# Notebook: a minibinder against dimethyladenosine transferase

The target is dimethyladenosine transferase from Actinomycetes, possibly one domain of it.

Target sequence: MRAISVSRDIVATPRQIFAVLRDPARHAELDGSGMLRGRPQGPSPLGPGDRFSMGMVQGRIAYRSVNVVVEYEKDRLIAWETWGEFRGRRLVGGQRWRYELTGTDGTDSTDGTDGTEGGGTTRVTHTYDWSRARLPRLIIELPGYPRRMGPAMTTTLERLASAVRD

Starting binder sequence: MSEDDDEELEAIVRRIRRSGELSLEGVYEFLRAIVRKHGLSDEEFERYLDEDDALDNYIKNNLSPKDFRIFIRIFRPPANGSN

Predicted starting complex, target first:
Amino acid sequence: MRAISVSRDIVATPRQIFAVLRDPARHAELDGSGMLRGRPQGPSPLGPGDRFSMGMVQGRIAYRSVNVVVEYEKDRLIAWETWGEFRGRRLVGGQRWRYELTGTDGTDSTDGTDGTEGGGTTRVTHTYDWSRARLPRLIIELPGYPRRMGPAMTTTLERLASAVRD
Amino acid sequence: MSEDDDEELEAIVRRIRRSGELSLEGVYEFLRAIVRKHGLSDEEFERYLDEDDALDNYIKNNLSPKDFRIFIRIFRPPANGSN
């Protein structure tokens, strides 16, 4: 299996979280990997099939990524594939970054008179999938790369929780 | 294995070490040089870039142990990486 997932419950609605995720200008502040550089170019907010670019350092490779939104369901799911292109050809990349938002039922508040804990939480599942990576996939699977992504993605979700708070 | 191909690969590796980072053009040049040293023509290299596992399989199956270690070292993440 060539994917890693992490999850976090965030006190916010799916709409609030999705709004942050679909704004590429917010990606650098969320990024727990340390790979993103500079400012994005492309549409904001992101929609299905949109392409956007971002400065990126992955290992020793420094380049401007091409990211394509490949999965999109409003307020529930957004995923993009990251590629390095050279002379119109995909030379490196193919990893997919996915966010899935599952709203929980609010608490079953019977009455709002006591400052109930009503209010939605959203379970956010973030997946890094390199099963379809091209170029040489050996680069992606070098010792430490996938293992480093789990903690980095956990940090990203922590920052996402902060970004949607107040 | 030609001494000319070995010298070309060594020159490319020196340039990468001097610069500290590798552009996408640098990735292309390095990959072409290392597989050419091991018998893959430029035409085959271009074709393999367009196929899913062809280049990975070539590298895995055809590089000398020394050159495979060079390949790994060039693309290994820096020690002071992310979190």

Every structure and every binding outcome in these notes is inferred by computation; none has been measured.

## 1. D56E

One would expect the D56E mutant to bind the target more tightly than the incumbent, which here is the starting design. Position 56 is on the binder's helix 4, facing the target's R137. The incumbent's D56 only grazes L135, R137 and L138. E56 lies against L135, P136, R137 and L138, forms a salt bridge with R137, and hydrogen-bonds through its side chain to the backbone of R137 and L138. Both residues are acidic, so the likely gain is reach: glutamate is one carbon longer. The binder's D52 loses its salt bridge with the target's R134, evidently an affordable loss in the model. E56 is carried forward.

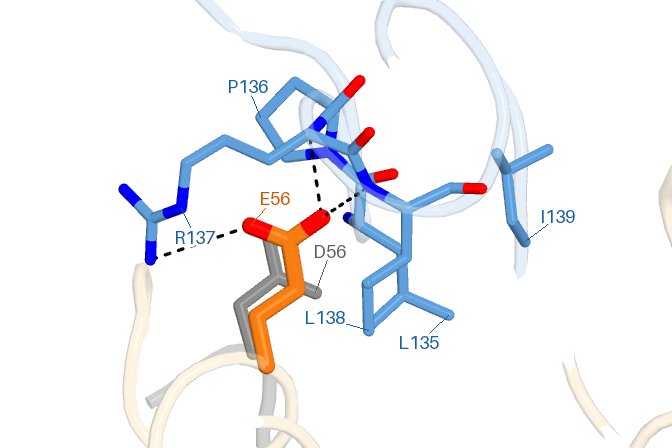
Close-up of D56E, with the old side chain in gray, the new one in orange and target residues L135, P136, R137, L138 and I139 in blue. Throughout, dashed lines are the polar contacts of just the one model drawn; some don't hold up in repeat predictions, and the text doesn't count them.

## 2. L22M with E56R

The double swap L22M and E56R probably impairs the predicted binding, and by a wide margin. L22 is in a binder loop, where its backbone pairs with the backbones of the target's R60 and A62; M22 keeps only the A62 pairing and still touches I61. On helix 4, R56 gives up the salt bridge with R137 and ends up near R132, another positive charge. The whole binder also settles into a shifted pose. Charge repulsion at position 56 is a plausible cause, but the two swaps arrive together and can't be judged separately. The incumbent stays.

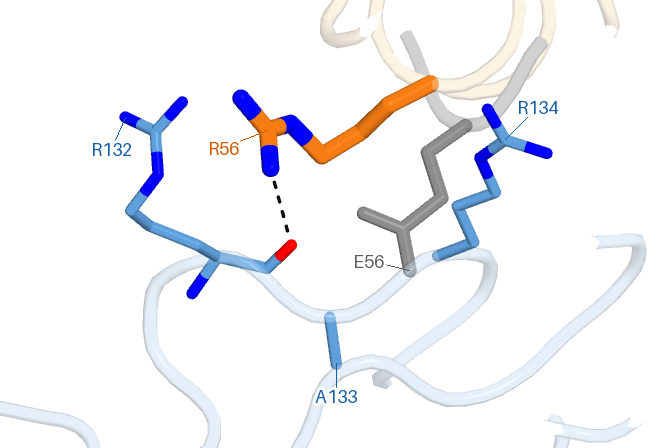
Close-up of E56R, with the old binder laid onto the new pose and target residues R132, A133 and R134 drawn.

## 3. I74V

Note on I74V: predicted binding stays put. I74 is on helix 5, at the edge of the interface, where its contact with the target's R60 is marginal. V74 has the same slight contact. Both side chains are greasy and similar in size, so a small trim here probably costs little. The incumbent stays.

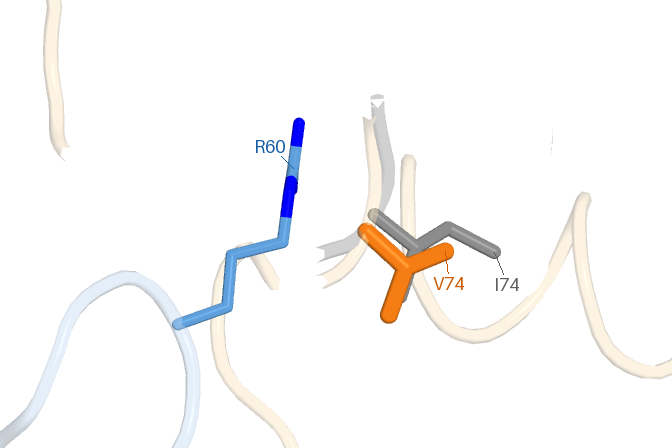
Close-up of I74V, with target residue R60 drawn.

## 4. E21Y

Predicted binding after E21Y is about the same. E21 sits in the loop before helix 2 and makes a salt bridge with the target's R37. Y21 gives that up and lies against V57, R60 and A62 instead. Elsewhere, the backbone of the binder's I74 now pairs with that of R60. The mutant seems to trade a charge contact for aromatic packing at roughly even value. The incumbent stays.

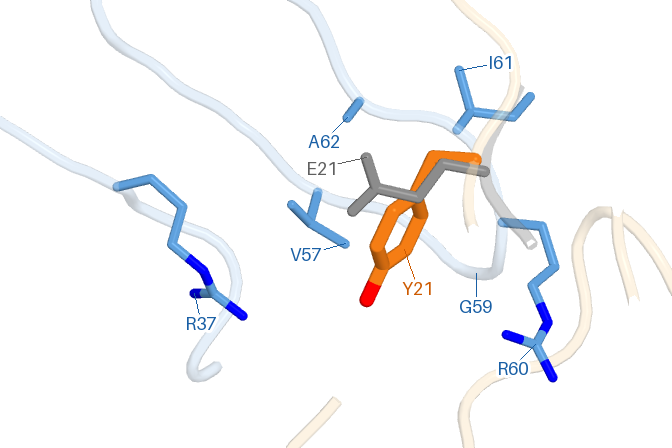
Close-up of E21Y, with target residues R37, V57, G59, R60, I61 and A62 drawn.

## 5. L24W

One would expect the L24W mutant to bind the target far more weakly than the incumbent. L24, on helix 2, nestles against the target's Y63, G84 and E85. W24 keeps those neighbors, adds F86 and V92, and hydrogen-bonds through its side chain to the backbone of R64. Counting contacts at this position would therefore suggest the opposite result. The losses are nearby: E21 no longer bridges to R37, L22 loses its backbone pairing with R60, and V27 leaves I61. Perhaps the bulky tryptophan fits only by disturbing its surroundings. The incumbent stays.

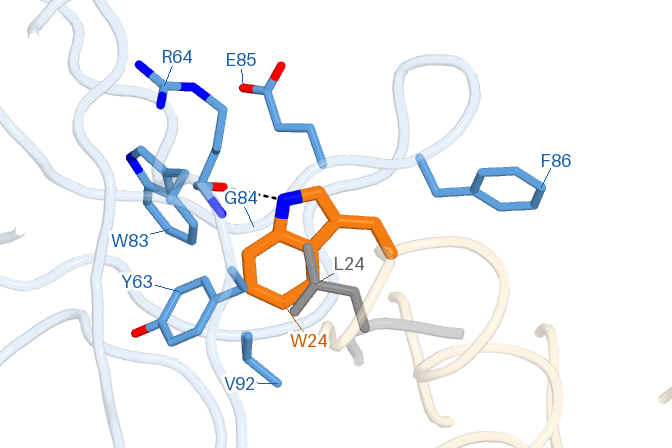
Close-up of L24W, with target residues Y63, R64, W83, G84, E85, F86 and V92 drawn.

## 6. E46D

E46D probably makes little or no difference to the predicted binding. E46 is on helix 3, in a salt bridge with the target's R89. D46 keeps the bridge, and its backbone also hydrogen-bonds to R89. The negative charge survives the swap, which likely explains the steady result; here the shorter acid still reaches. The incumbent stays.

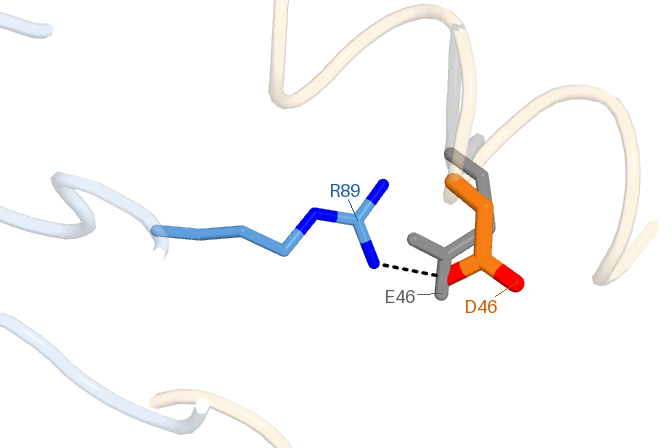
Close-up of E46D, with target residue R89 drawn.

## 7. E25L with R76K

Note on E25L with R76K: predicted binding holds about level. E25 is on helix 2 and rests against the target's F86, as does L25 after the swap. R76, in the loop after helix 5, has only faint contact with G59 and P143; K76 is much the same, with a touch of Y145, and keeps the positive charge. The salt bridge between E21 and R37 disappears, while L24 swaps E85 for F86. With so little changed at either position, a level result is unsurprising, though the pair can't rule out small effects that cancel. The incumbent stays.

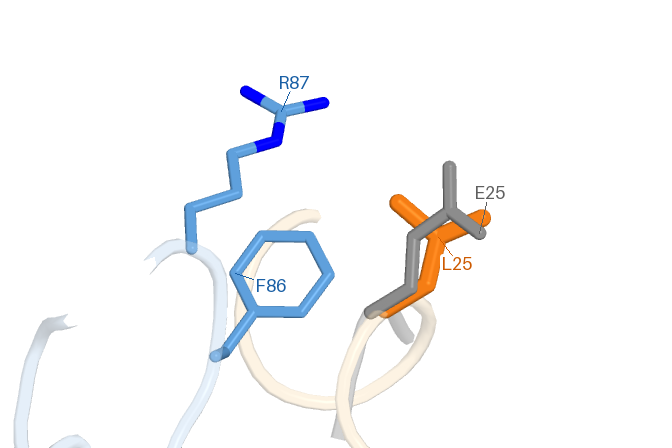
Close-up of E25L, with target residues F86 and R87 drawn.

## 8. K60E

Predicted binding after K60E is stronger. Position 60 is one helical turn beyond E56 on helix 4. The incumbent's K60 sits near the target's R137, positive beside positive. E60 forms a salt bridge with R137 and lies against both R137 and L138. Replacing repulsion with attraction is the likely reason. E21 loses its bridge to R37 and rests on A62 instead, yet the mutant still comes out ahead in the model. E60 joins E56 in the new incumbent.

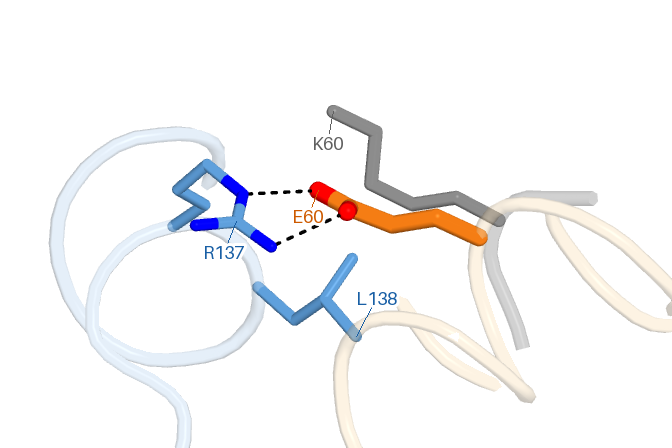
Close-up of K60E, with target residues R137 and L138 drawn.

## 9. R76F

One would expect the R76F mutant to bind the target far more weakly than the incumbent. R76 lies lightly near the target's G59, P143 and Y145. F76 has only a faint contact with Q58, and the binder's pose shifts. L22 loses its backbone pairing with R60, L24 moves from Y63 to F86, and V27 leaves I61. A large greasy ring in place of a charged side chain may find no good home at this rim, though the contacts don't show why the whole pose moves. The incumbent stays.

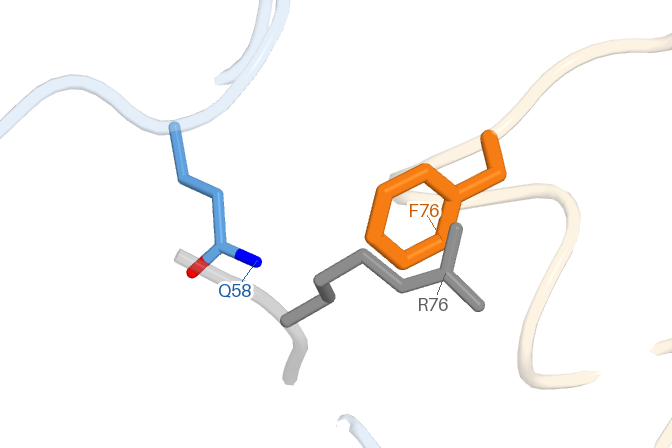
Close-up of R76F, with the old binder laid onto the new pose and target residue Q58 drawn.

## 10. S19E with H38N

S19E with H38N probably makes for stronger predicted binding. S19 is on helix 1 and H38 on helix 2, and neither has a lasting contact with the target, before or after the swaps. What changes is elsewhere: E21 regains its salt bridge with R37, and the backbone of I74 hydrogen-bonds to R60. How the swaps would bring this about is not visible in the contacts, and they can't be credited individually. Both are carried forward in the new incumbent.

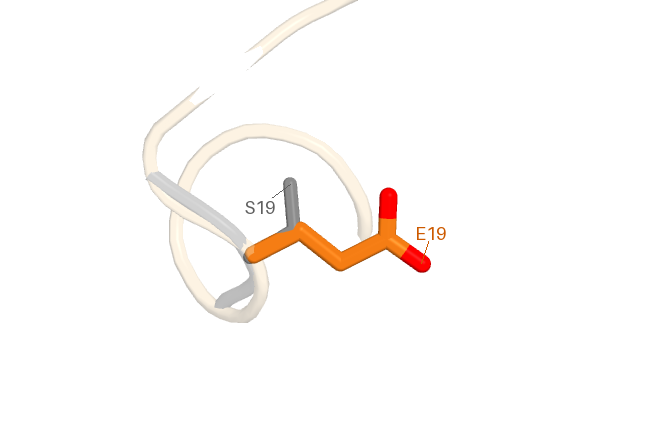
Close-up of S19E, where no target residue is close enough to be drawn.

## 11. E46N

Note on E46N: predicted binding goes down sharply. In the incumbent, E46 on helix 3 has a salt bridge with R89 and a backbone hydrogen bond to the same residue. N46 still touches R89 but has neither. Asparagine is polar but uncharged, so the lost charge pairing is the likely reason, especially as E46D kept the charge and held level. The incumbent stays.

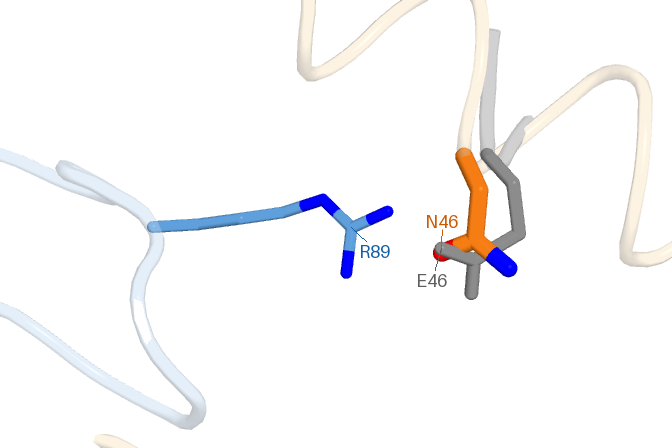
Close-up of E46N, with target residue R89 drawn.

## 12. E25I

Predicted binding after E25I is about the same. I25, on helix 2, rests against the target's F86 just as E25 does, and no other contact changes. Together with the earlier leucine, this suggests that contact with F86 doesn't depend on a charge at position 25. The incumbent stays.

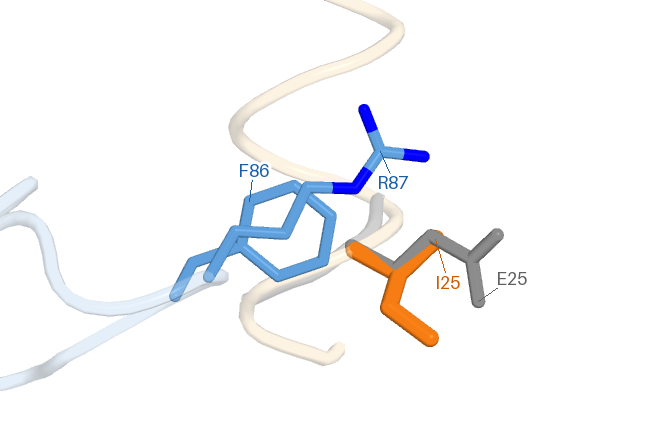
Close-up of E25I, with target residues F86 and R87 drawn.

## 13. L24F

One would expect the L24F mutant to bind the target more weakly than the incumbent. F24 remains against Y63, G84 and E85 but exchanges F86 for V92. Around it, E21 loses its bridge to R37, and the backbones of L22 and I74 lose their bonds with R60. Like tryptophan before it, phenylalanine is a bulkier aromatic than this spot seems to welcome. The incumbent stays.

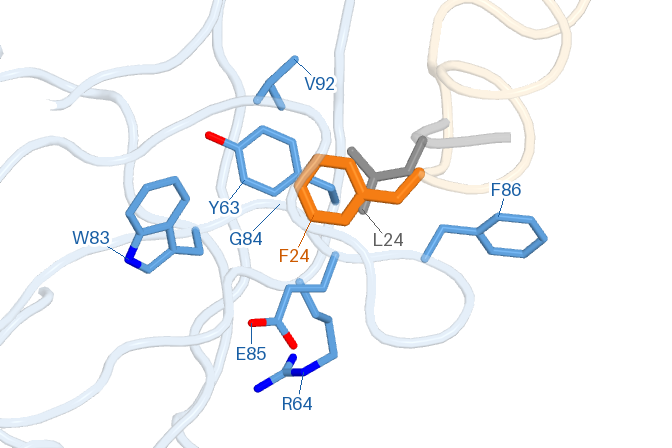
Close-up of L24F, with target residues Y63, R64, W83, G84, E85, F86 and V92 drawn.

## 14. L49V

L49V probably impairs the predicted binding. L49, on helix 3, lies against the target's R89, and its backbone hydrogen-bonds to R134. V49 does both as well; the only listed loss is the backbone bond from I74 to R60. Valine's smaller greasy surface may cover the target less well, but the contacts alone don't settle it. The incumbent stays.

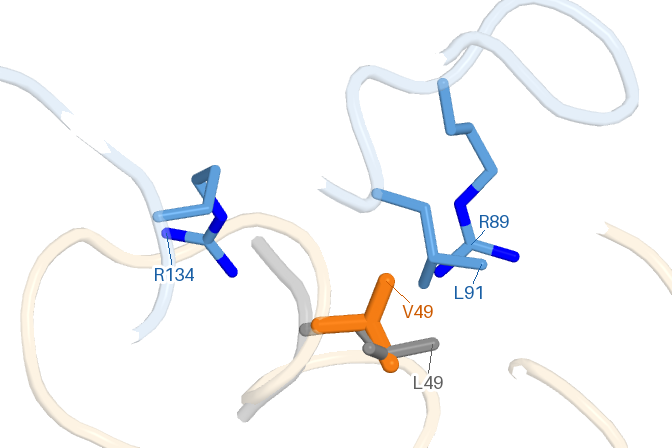
Close-up of L49V, with target residues R89, L91 and R134 drawn.

## 15. F71W with F75Y

Note on F71W with F75Y: predicted binding goes down by a wide margin. Both positions are on helix 5. F71 lies against L138 and I139; W71 keeps L138, with a side-chain hydrogen bond to its backbone, but leaves I139. F75 touches I61 and I139, and Y75 keeps only I139. The pose shifts, L22 loses its contacts with R60 and I61, and E21 loses its bridge to R37. Added bulk and a polar hydroxyl may suit this greasy patch poorly, but the two swaps can't be told apart. The incumbent stays.

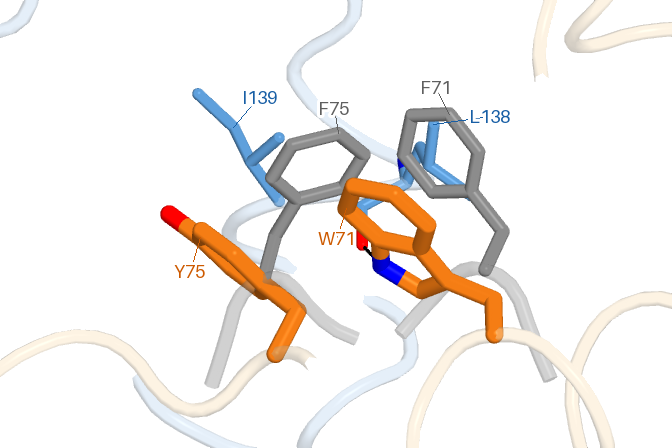
Close-up of F71W and F75Y, with the old binder laid onto the new pose and target residues L138 and I139 drawn.

## The overall best

The best design is the incumbent from S19E with H38N, which also carries D56E and K60E. Its predicted binding is far stronger than that of the starting design.

Final binder sequence: MSEDDDEELEAIVRRIRREGELSLEGVYEFLRAIVRKNGLSDEEFERYLDEDDALENYIENNLSPKDFRIFIRIFRPPANGSN

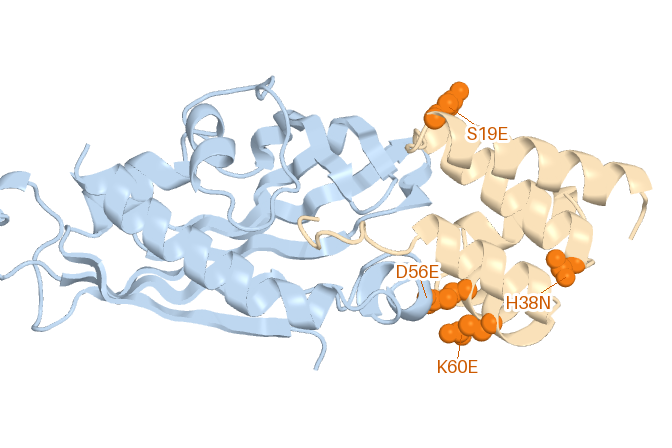
The whole final complex, with the target in pale blue, the binder in pale orange and the side chains that differ from the start as orange spheres.

## What this target wants from a binder

The predictions favor acids opposite the target's arginines. On helix 4, glutamates at 56 and 60 both pair with R137. Glutamate is favored over aspartate at 56 and over lysine at 60, while arginine at 56 appears only in a poor double mutant. On helix 3, position 46 seems to need a negative charge for R89: glutamate and aspartate serve about equally, asparagine does not.

Greasy positions need the right size as well as the right character. Leucine is favored at 24, beside Y63, G84 and E85, over either larger aromatic, and at 49 over the smaller valine. F71 and F75, near L138, I139 and I61, are best left alone, though which of their swaps does the harm is unknown.

Some positions look forgiving. Position 25 accepts glutamate or isoleucine against F86, and probably leucine; 74 accepts isoleucine or valine; 21 accepts glutamate or tyrosine. At 76, phenylalanine is best avoided, while lysine looks tolerable. The benefit of S19E with H38N remains shared and unexplained. L24W adds the final caution: more contacts at one position need not mean stronger predicted binding.